# A helical minibinder for an adhesin head domain

The target is an auto-transporter adhesin head GIN domain-containing protein from Chitinophagaceae: MKKQILLFIACFTGAMAFAQNAAKELFSNNSSRIAVNERAVNNLFSTTKGQTANLFLEGIGQLEILVNMNEWNEEKVRTIGGKLKGMEDAIITITQMDQPGSLIYEGSIISARKNSAFKITTSNGQVFFEKTEKDKIIVTD

We start from this 88-residue minibinder: MKRRKRLRKIFKDRFDFGWYYLEVAQLLLRYKGSKKGEEIRERLRKAMEIADYLMDGGDEGEDEDELEDIIDELKEEIDDLWKAIKKL

A model of the two together, with the target as the first chain:
Amino acid sequence: MKKQILLFIACFTGAMAFAQNAAKELFSNNSSRIAVNERAVNNLFSTTKGQTANLFLEGIGQLEILVNMNEWNEEKVRTIGGKLKGMEDAIITITQMDQPGSLIYEGSIISARKNSAFKITTSNGQVFFEKTEKDKIIVTD
Amino acid sequence: MKRRKRLRKIFKDRFDFGWYYLEVAQLLLRYKGSKKGEEIRERLRKAMEIADYLMDGGDEGEDEDELEDIIDELKEEIDDLWKAIKKL
């Protein structure tokens, strides 16, 4: 058996390696719906194109987002989009809409080679990341 | 005119192929709630499937010219969809 397996067991920075693995295992079955603080989501929108933003998802870990879009699409509609670092071909899209009475966040996380996805929704001022299938994001009613 | 120029810049990245704009279009269509939305929704669904296909690498045997034609058609359809949704 190879020595590098035994060597890595002795490395007690497993919390860092575990956090990296949690980010790479974004679409595991461990978290079907994750509540995220609205302020944390709103803070993402202060990140300019070309910079990295961070978002913590309980049960998954910290997402590092290389922002490649942060634009006002209409007067009250703003979208941030980016690539998840360490996640091959995974992209995140979050749109903030200023609706009567509340800010609404909607969006998704999808990956090119996976059908698993997250749908991002707002309910009563709380933002949720809900595990779903990419087909359900594309074909929505 | 600024929006069309912006879409062309984004497609240089090739990671999203307009996916961000298609998701926004889908949200706007749902919130505007128009009778004409059914036809627009089907066009939007097809555009999202094409963008997803391109993100996967577009590996159905197309050569570079065929892929570039698909990308150009997608760019134009996204622009047309935005124009249609804004008229609602």

The binder lays its first helix across the target's strands, while its second meets the target's Lys134 and Ile138. Every structure and binding outcome here comes from prediction rather than measurement. Substitutions are always in the binder, and their contact partners are in the target. Each variant is built from, and compared with, the current lead, initially the starting design.

## The face across the strands

We begin with D13N, F15H, Y21F and E49S. Asp13 hydrogen-bonds to Asn68, Phe15 rests on Lys83, Tyr21 touches Met69 and bonds to Glu71, and Glu49 lies against Ile138. Modelling suggests much poorer binding. No reliable pose emerges, so the contacts cannot tell us why.

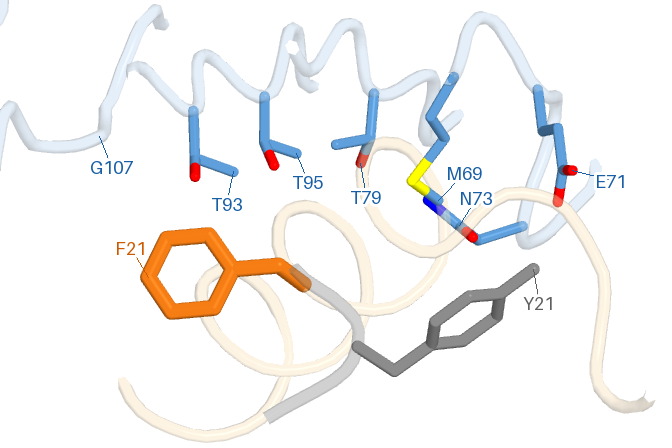
Y21F near target Met69 and Glu71, overlaid on the earlier pose, with the old side chain gray, the new orange and target residues blue. Each close-up shows one of several predicted models, with close polar atoms joined by dashes; only those that persist from model to model count as bonds in the text.

Next come D13Q, Q26T, M48R and E49Q. Besides the Asn68 bond, these affect Gln26 against Thr140, and Met48 and Glu49 against Ile138. With them, binding is likely to be far poorer. The pose is again uncertain, though arriving charge at position 48 may suit the hydrophobic Ile138 badly.

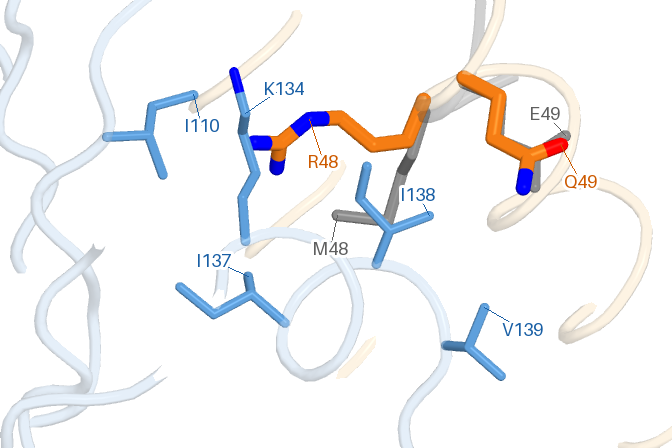
M48R and E49Q near target Ile138, overlaid on the earlier pose.

Now take F15Y, E23K, L27F and R41E. Phe15 meets Lys83, Glu23 touches Thr93 and hydrogen-bonds to Ser108, Leu27 covers Thr95 and Glu106, and Arg41 grazes Thr140. Carrying these, the binder is predicted to be severely impaired, without a dependable pose. Charge reversal at 23 and added bulk at 27 are both suspects.

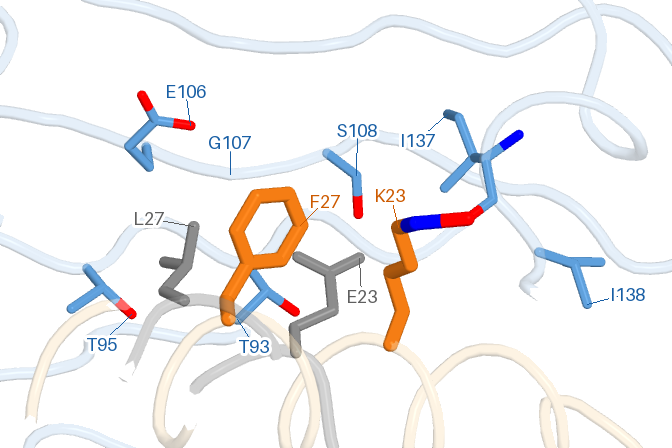
E23K and L27F near target Thr93, Thr95 and Ser108.

Here we examine E23K with Q26L, D52E and K86F. Alongside the Ser108 and Thr140 contacts, these involve Asp52, salt-bridged to Lys134, and Lys86, which brushes Asn73 and Glu74. Predicted binding is greatly diminished, and the placement is unresolved. The shared E23K hints that Ser108 prefers an acceptor, but nothing isolates it.

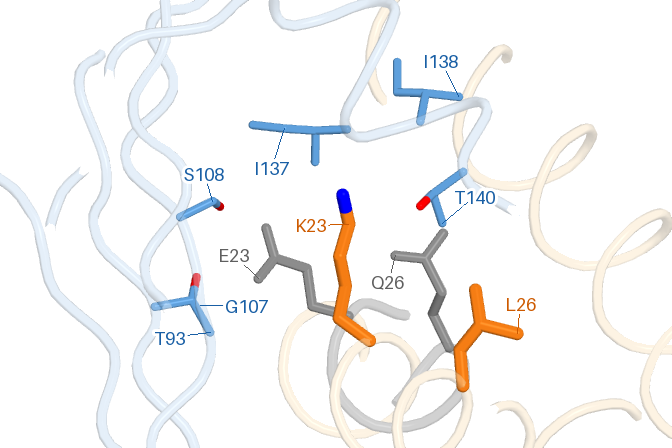
E23K and Q26L near target Ser108 and Thr140, overlaid on the earlier pose.

## The rim near target Ile91 and Ala112

Consider D16Y, R45K and D56A. Asp16 hardly reaches Ile91, Arg45 lies on Val139, and Asp56 on Ala112. The calculation suggests much poorer binding. Tyr16 packs against Lys83 and Ile91 and bonds to Asp89, but Ala56 draws away from Ala112 and the pose shifts. Shortening position 56 may remove a support.

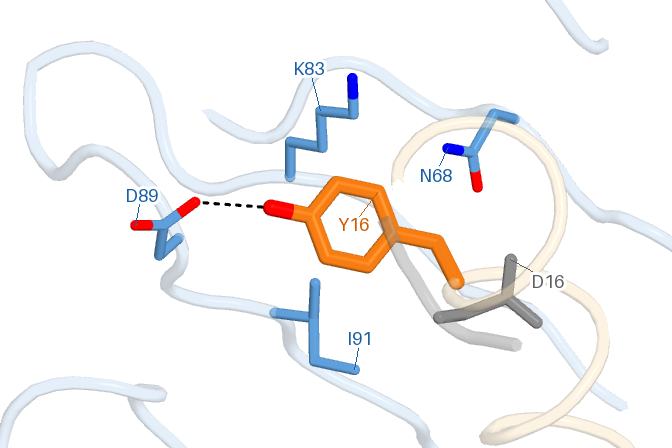
D16Y near target Lys83, Asp89 and Ile91.

The next variant combines D16Y and D56A with W82F, where tryptophan rests on Asn73. If these substitutions are made, binding is likely to be poorer. Phe82 keeps that contact and Tyr16 again finds Lys83 and Ile91, but the binder's Trp19 leaves Ile137 and Ile138. Ala56, still making little contact, remains a plausible cause.

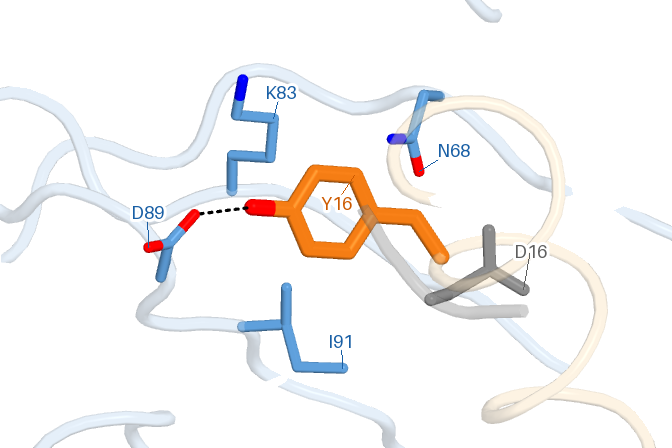
D16Y beside target Lys83 and Ile91.

## The middle of the first helix

We turn to R8K, V24G and L27A. Arg8 has no steady partner, Val24 sits on Asn73 and Thr79, and Leu27 on Thr95 and Glu106. Carrying these, the binder has improved predicted binding and becomes the current lead. Lys8 forms a salt bridge with Asp89, Ala27 keeps Thr95, and the binder's Tyr21 and Tyr31 gain packing against Glu71 and Val77, respectively. Smaller side chains may let the helix settle onto the strands, although the new bridge could also contribute.

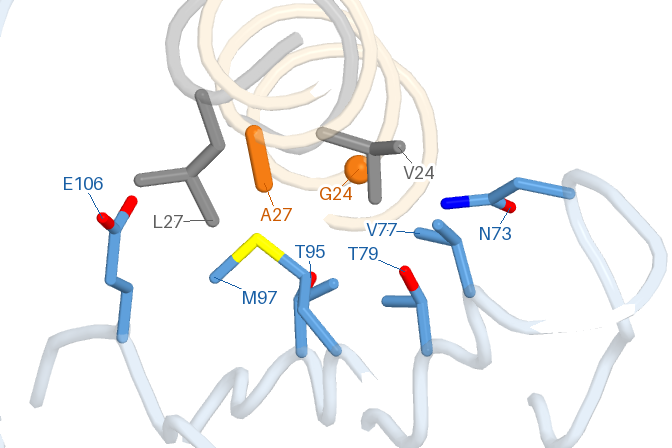
L27A and V24G over target Asn73, Thr79 and Thr95.

Here the substitutions are D16Y, Q26R and R41M. Asp16 skims Ile91, Gln26 now lies on Val139, and Arg41 only brushes Val139 and Asp141. Predicted binding is essentially unaffected, so the current lead stays. Arg26 hydrogen-bonds to the backbone of Ile137, Ile138 and Thr140, and Tyr16 makes its earlier contacts. Lost packing, including the binder's Phe15 against Ile91, may offset these gains.

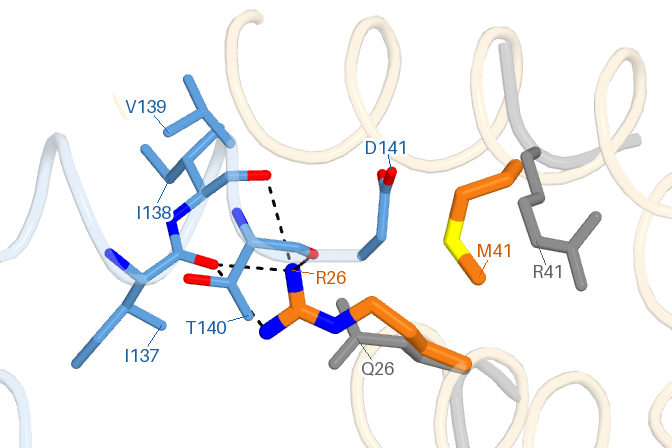
Q26R and R41M beside target Ile137 through Asp141.

Next are Y20D, L28F, K32E and D56N. Tyr20 spreads over Met69, Gly81, Ile91 and Thr93, hydrogen-bonding to Asn68 and the Gly82 backbone. Leu28 touches Glu74 and Val77, while Lys32 and Asp56 form salt bridges with Glu74 and Lys134, respectively. Modelling suggests far poorer binding and yields no trustworthy pose. Removing the ring and the charges needed for those bridges probably costs too much.

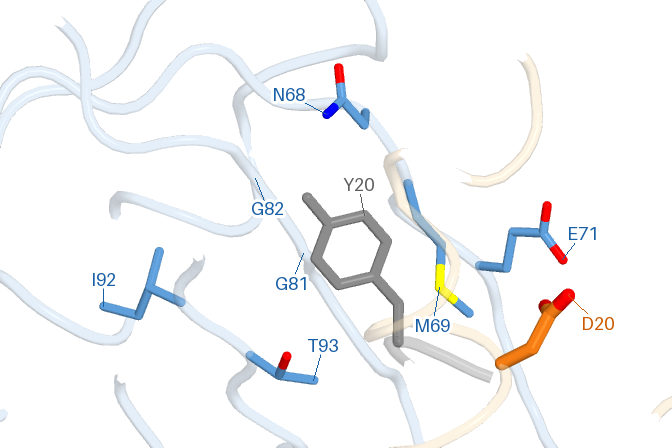
Y20D near target Asn68, Met69 and Gly82, overlaid on the earlier pose.

What about Y20F, Y21F, R30K and W82I? The tyrosines hydrogen-bond to Asn68, Gly82 and Glu71, Arg30 pairs with Glu106, and Trp82 rests on Asn73. With these substitutions, binding is likely to be much poorer. No convincing pose appears. Phenylalanine keeps the ring, so the hydroxyl at 20 may matter, though the other substitutions cloud that inference.

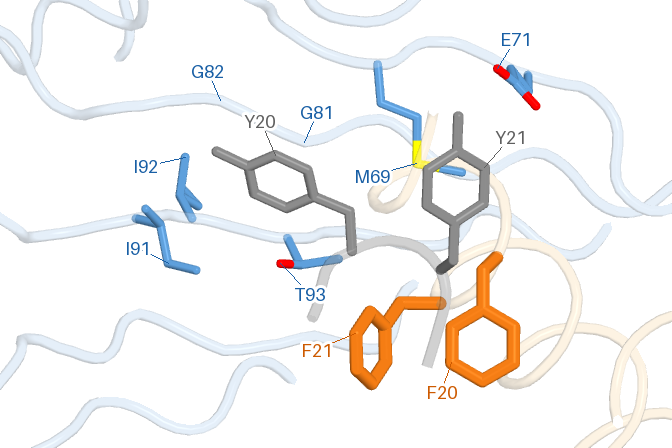
Y20F and Y21F near target Met69, Glu71 and Gly82, overlaid on the earlier pose.

## The target's C-terminal tail and its surroundings

Now we make K12Q, Q26R, R45K and W82F. Lys12 has no stable contact, Gln26 lies on Val139, Arg45 grazes Ile138 and Val139, and Trp82 meets Asn73. Carrying these, the binder is predicted to bind better and becomes the current lead. Arg26 again bonds to the tail's backbone, Lys45 packs against Val139, and the binder's Arg30 reaches the Asp141 backbone. Arginine suits exposed carbonyls, but those bonds appeared earlier without a net gain, so the credit belongs to the combination.

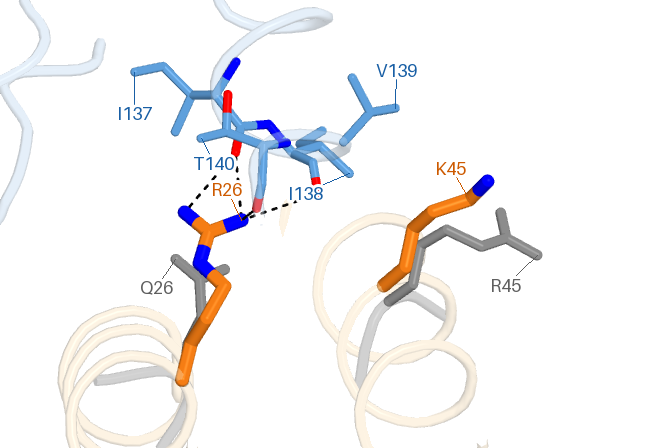
Q26R and R45K beside target Ile137 through Thr140.

Here we examine Y21K, G24A, R26E and K75R. Tyr21 engages Met69 and Glu71, Gly24 skims Thr79, Arg26 holds the tail's backbone, and Lys75 has no regular partner. Predicted binding is diminished. Lys21 makes little contact, Ala24 presses on Thr79, and Glu26 simply rests on Thr140. Glutamate cannot donate hydrogen bonds to carbonyls, which may explain part of the loss.

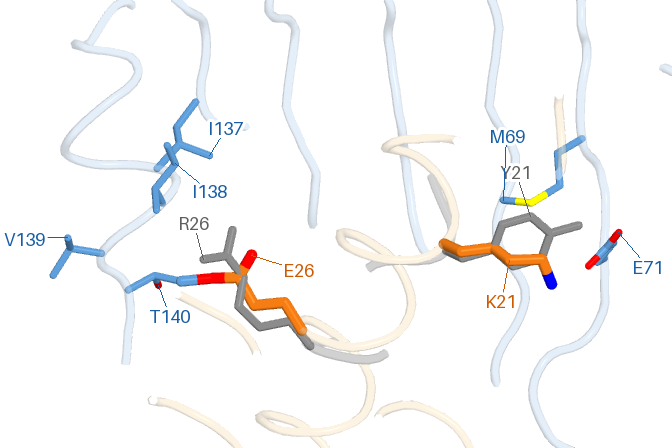
R26E and Y21K near the target's tail, Met69 and Glu71.

Then come D13E, A27L and R41N. Asp13 now lacks a steady partner, Ala27 sits on Thr95 and Met97, and Arg41 pairs with Asp141. The calculation suggests much poorer binding. Leu27 adds contact with Glu106, but the binder's Arg30 stops packing there, and Asn41 loses the salt bridge. Crowding at 27 would fit the earlier gain with alanine.

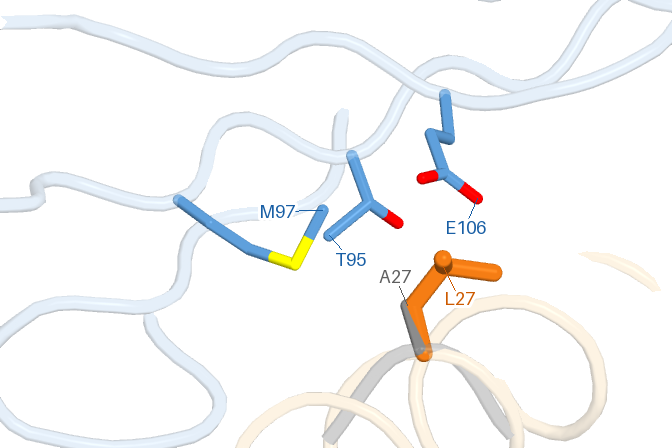
A27L near target Thr95, Met97 and Glu106, with the old binder overlaid on the new pose.

Take R30L, M48F and D80K. Arg30 engages Glu106 and the Asp141 backbone, Met48 scarcely touches Ile138, and Asp80 has no lasting contact. If these are made, binding is likely to be comparable, and the current lead stays. Leu30 gives up the polar contacts, while Phe48 packs against Ile138 and the binder's Trp19 bonds to Ser108. The gains and losses may cancel.

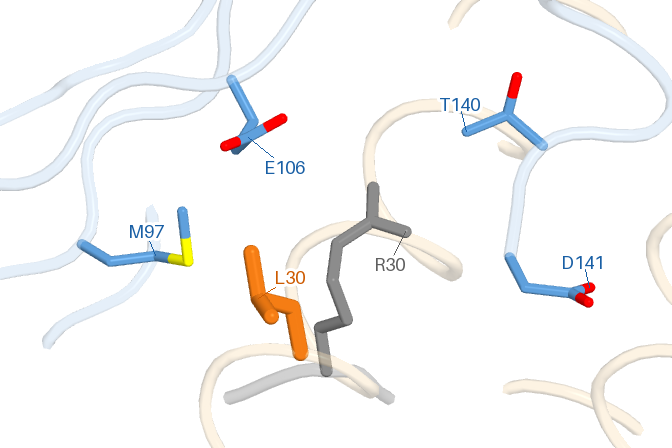
R30L near target Met97, Glu106 and Asp141.

## The patch around target Met69

We now combine D16Y, Y21R, K35M and R41M. Asp16 grazes Ile91, Tyr21 engages Met69 and Glu71, Lys35 has no steady partner, and Arg41 pairs with Asp141. Carrying these, the binder improves in predicted binding and becomes the current lead. Tyr16 packs against Lys83 and Ile91, the binder's Asp13 pairs with Lys83, and its Phe17 meets Met69. Arg21 and Met41 surrender the Glu71 and Asp141 interactions, so those seem dispensable. Tyr16 may help, but its mixed history suggests that context matters.

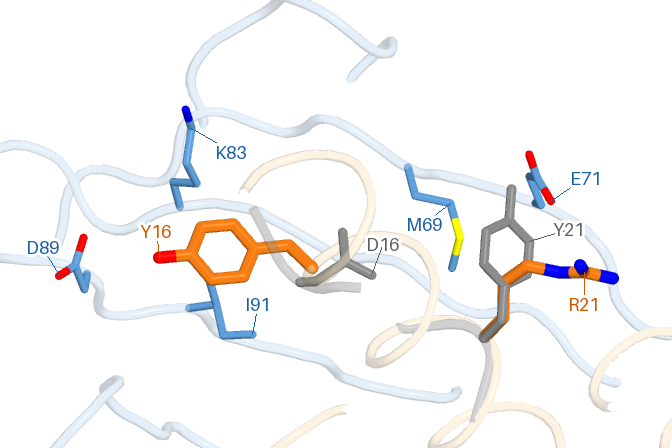
D16Y and Y21R near target Met69, Glu71, Lys83 and Ile91.

Here we examine Y20R, R21D, D56S and K86E. Tyr20 fills its patch from Asn68 to Thr93, Arg21 brushes Met69, Asp56 holds Arg113 and Lys134, and Lys86 bonds to the Asn73 backbone. Predicted binding is greatly diminished. Arg20 still bonds to Asn68 but abandons Gly81, Gly82 and Ile91, while Ser56 and Glu86 lose their polar contacts. A flexible side chain probably cannot replace a flat ring over those glycines.

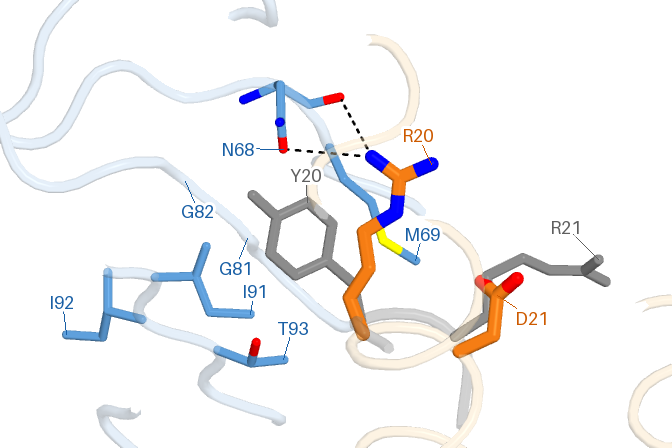
Y20R and R21D near target Asn68, Met69, Gly82 and Ile91.

## What this target wants

The best design is the variant that introduced D16Y, Y21R, K35M and R41M, retaining R8K, V24G, L27A, K12Q, Q26R, R45K and W82F. It has a confidently modelled interface and far better predicted binding than the start.

Its sequence is: MKRRKRLKKIFQDRFYFGWYRLEGARALLRYKGSMKGEEIMERLKKAMEIADYLMDGGDEGEDEDELEDIIDELKEEIDDLFKAIKKL

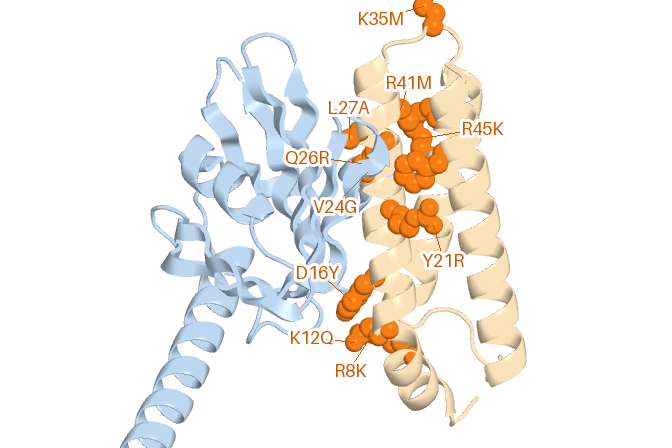
The final complex, with the target pale blue, the binder pale orange and side chains differing from the start as orange spheres.

Because substitutions came in groups, individual preferences remain inferences. The predictions favor an aromatic core on the binder: Tyr20 over the target's Gly81 and Gly82, and Trp19 against its Ile91, Ile110 and Ile138, flanked by the binder's Tyr16, Phe17 and Tyr31. They favor small residues at binder positions 24 and 27, and arginine at 26 for the tail's backbone. Acidic binder residues also fit, with Glu23 facing the target's Ser108, and Asp52 and Asp56 facing its Lys134. Binder positions 21, 30 and 41 appear more forgiving.

The predictions argue against replacing the binder's Tyr20 or Asp56, reversing the charge at 23 or 26, and adding bulk at 27.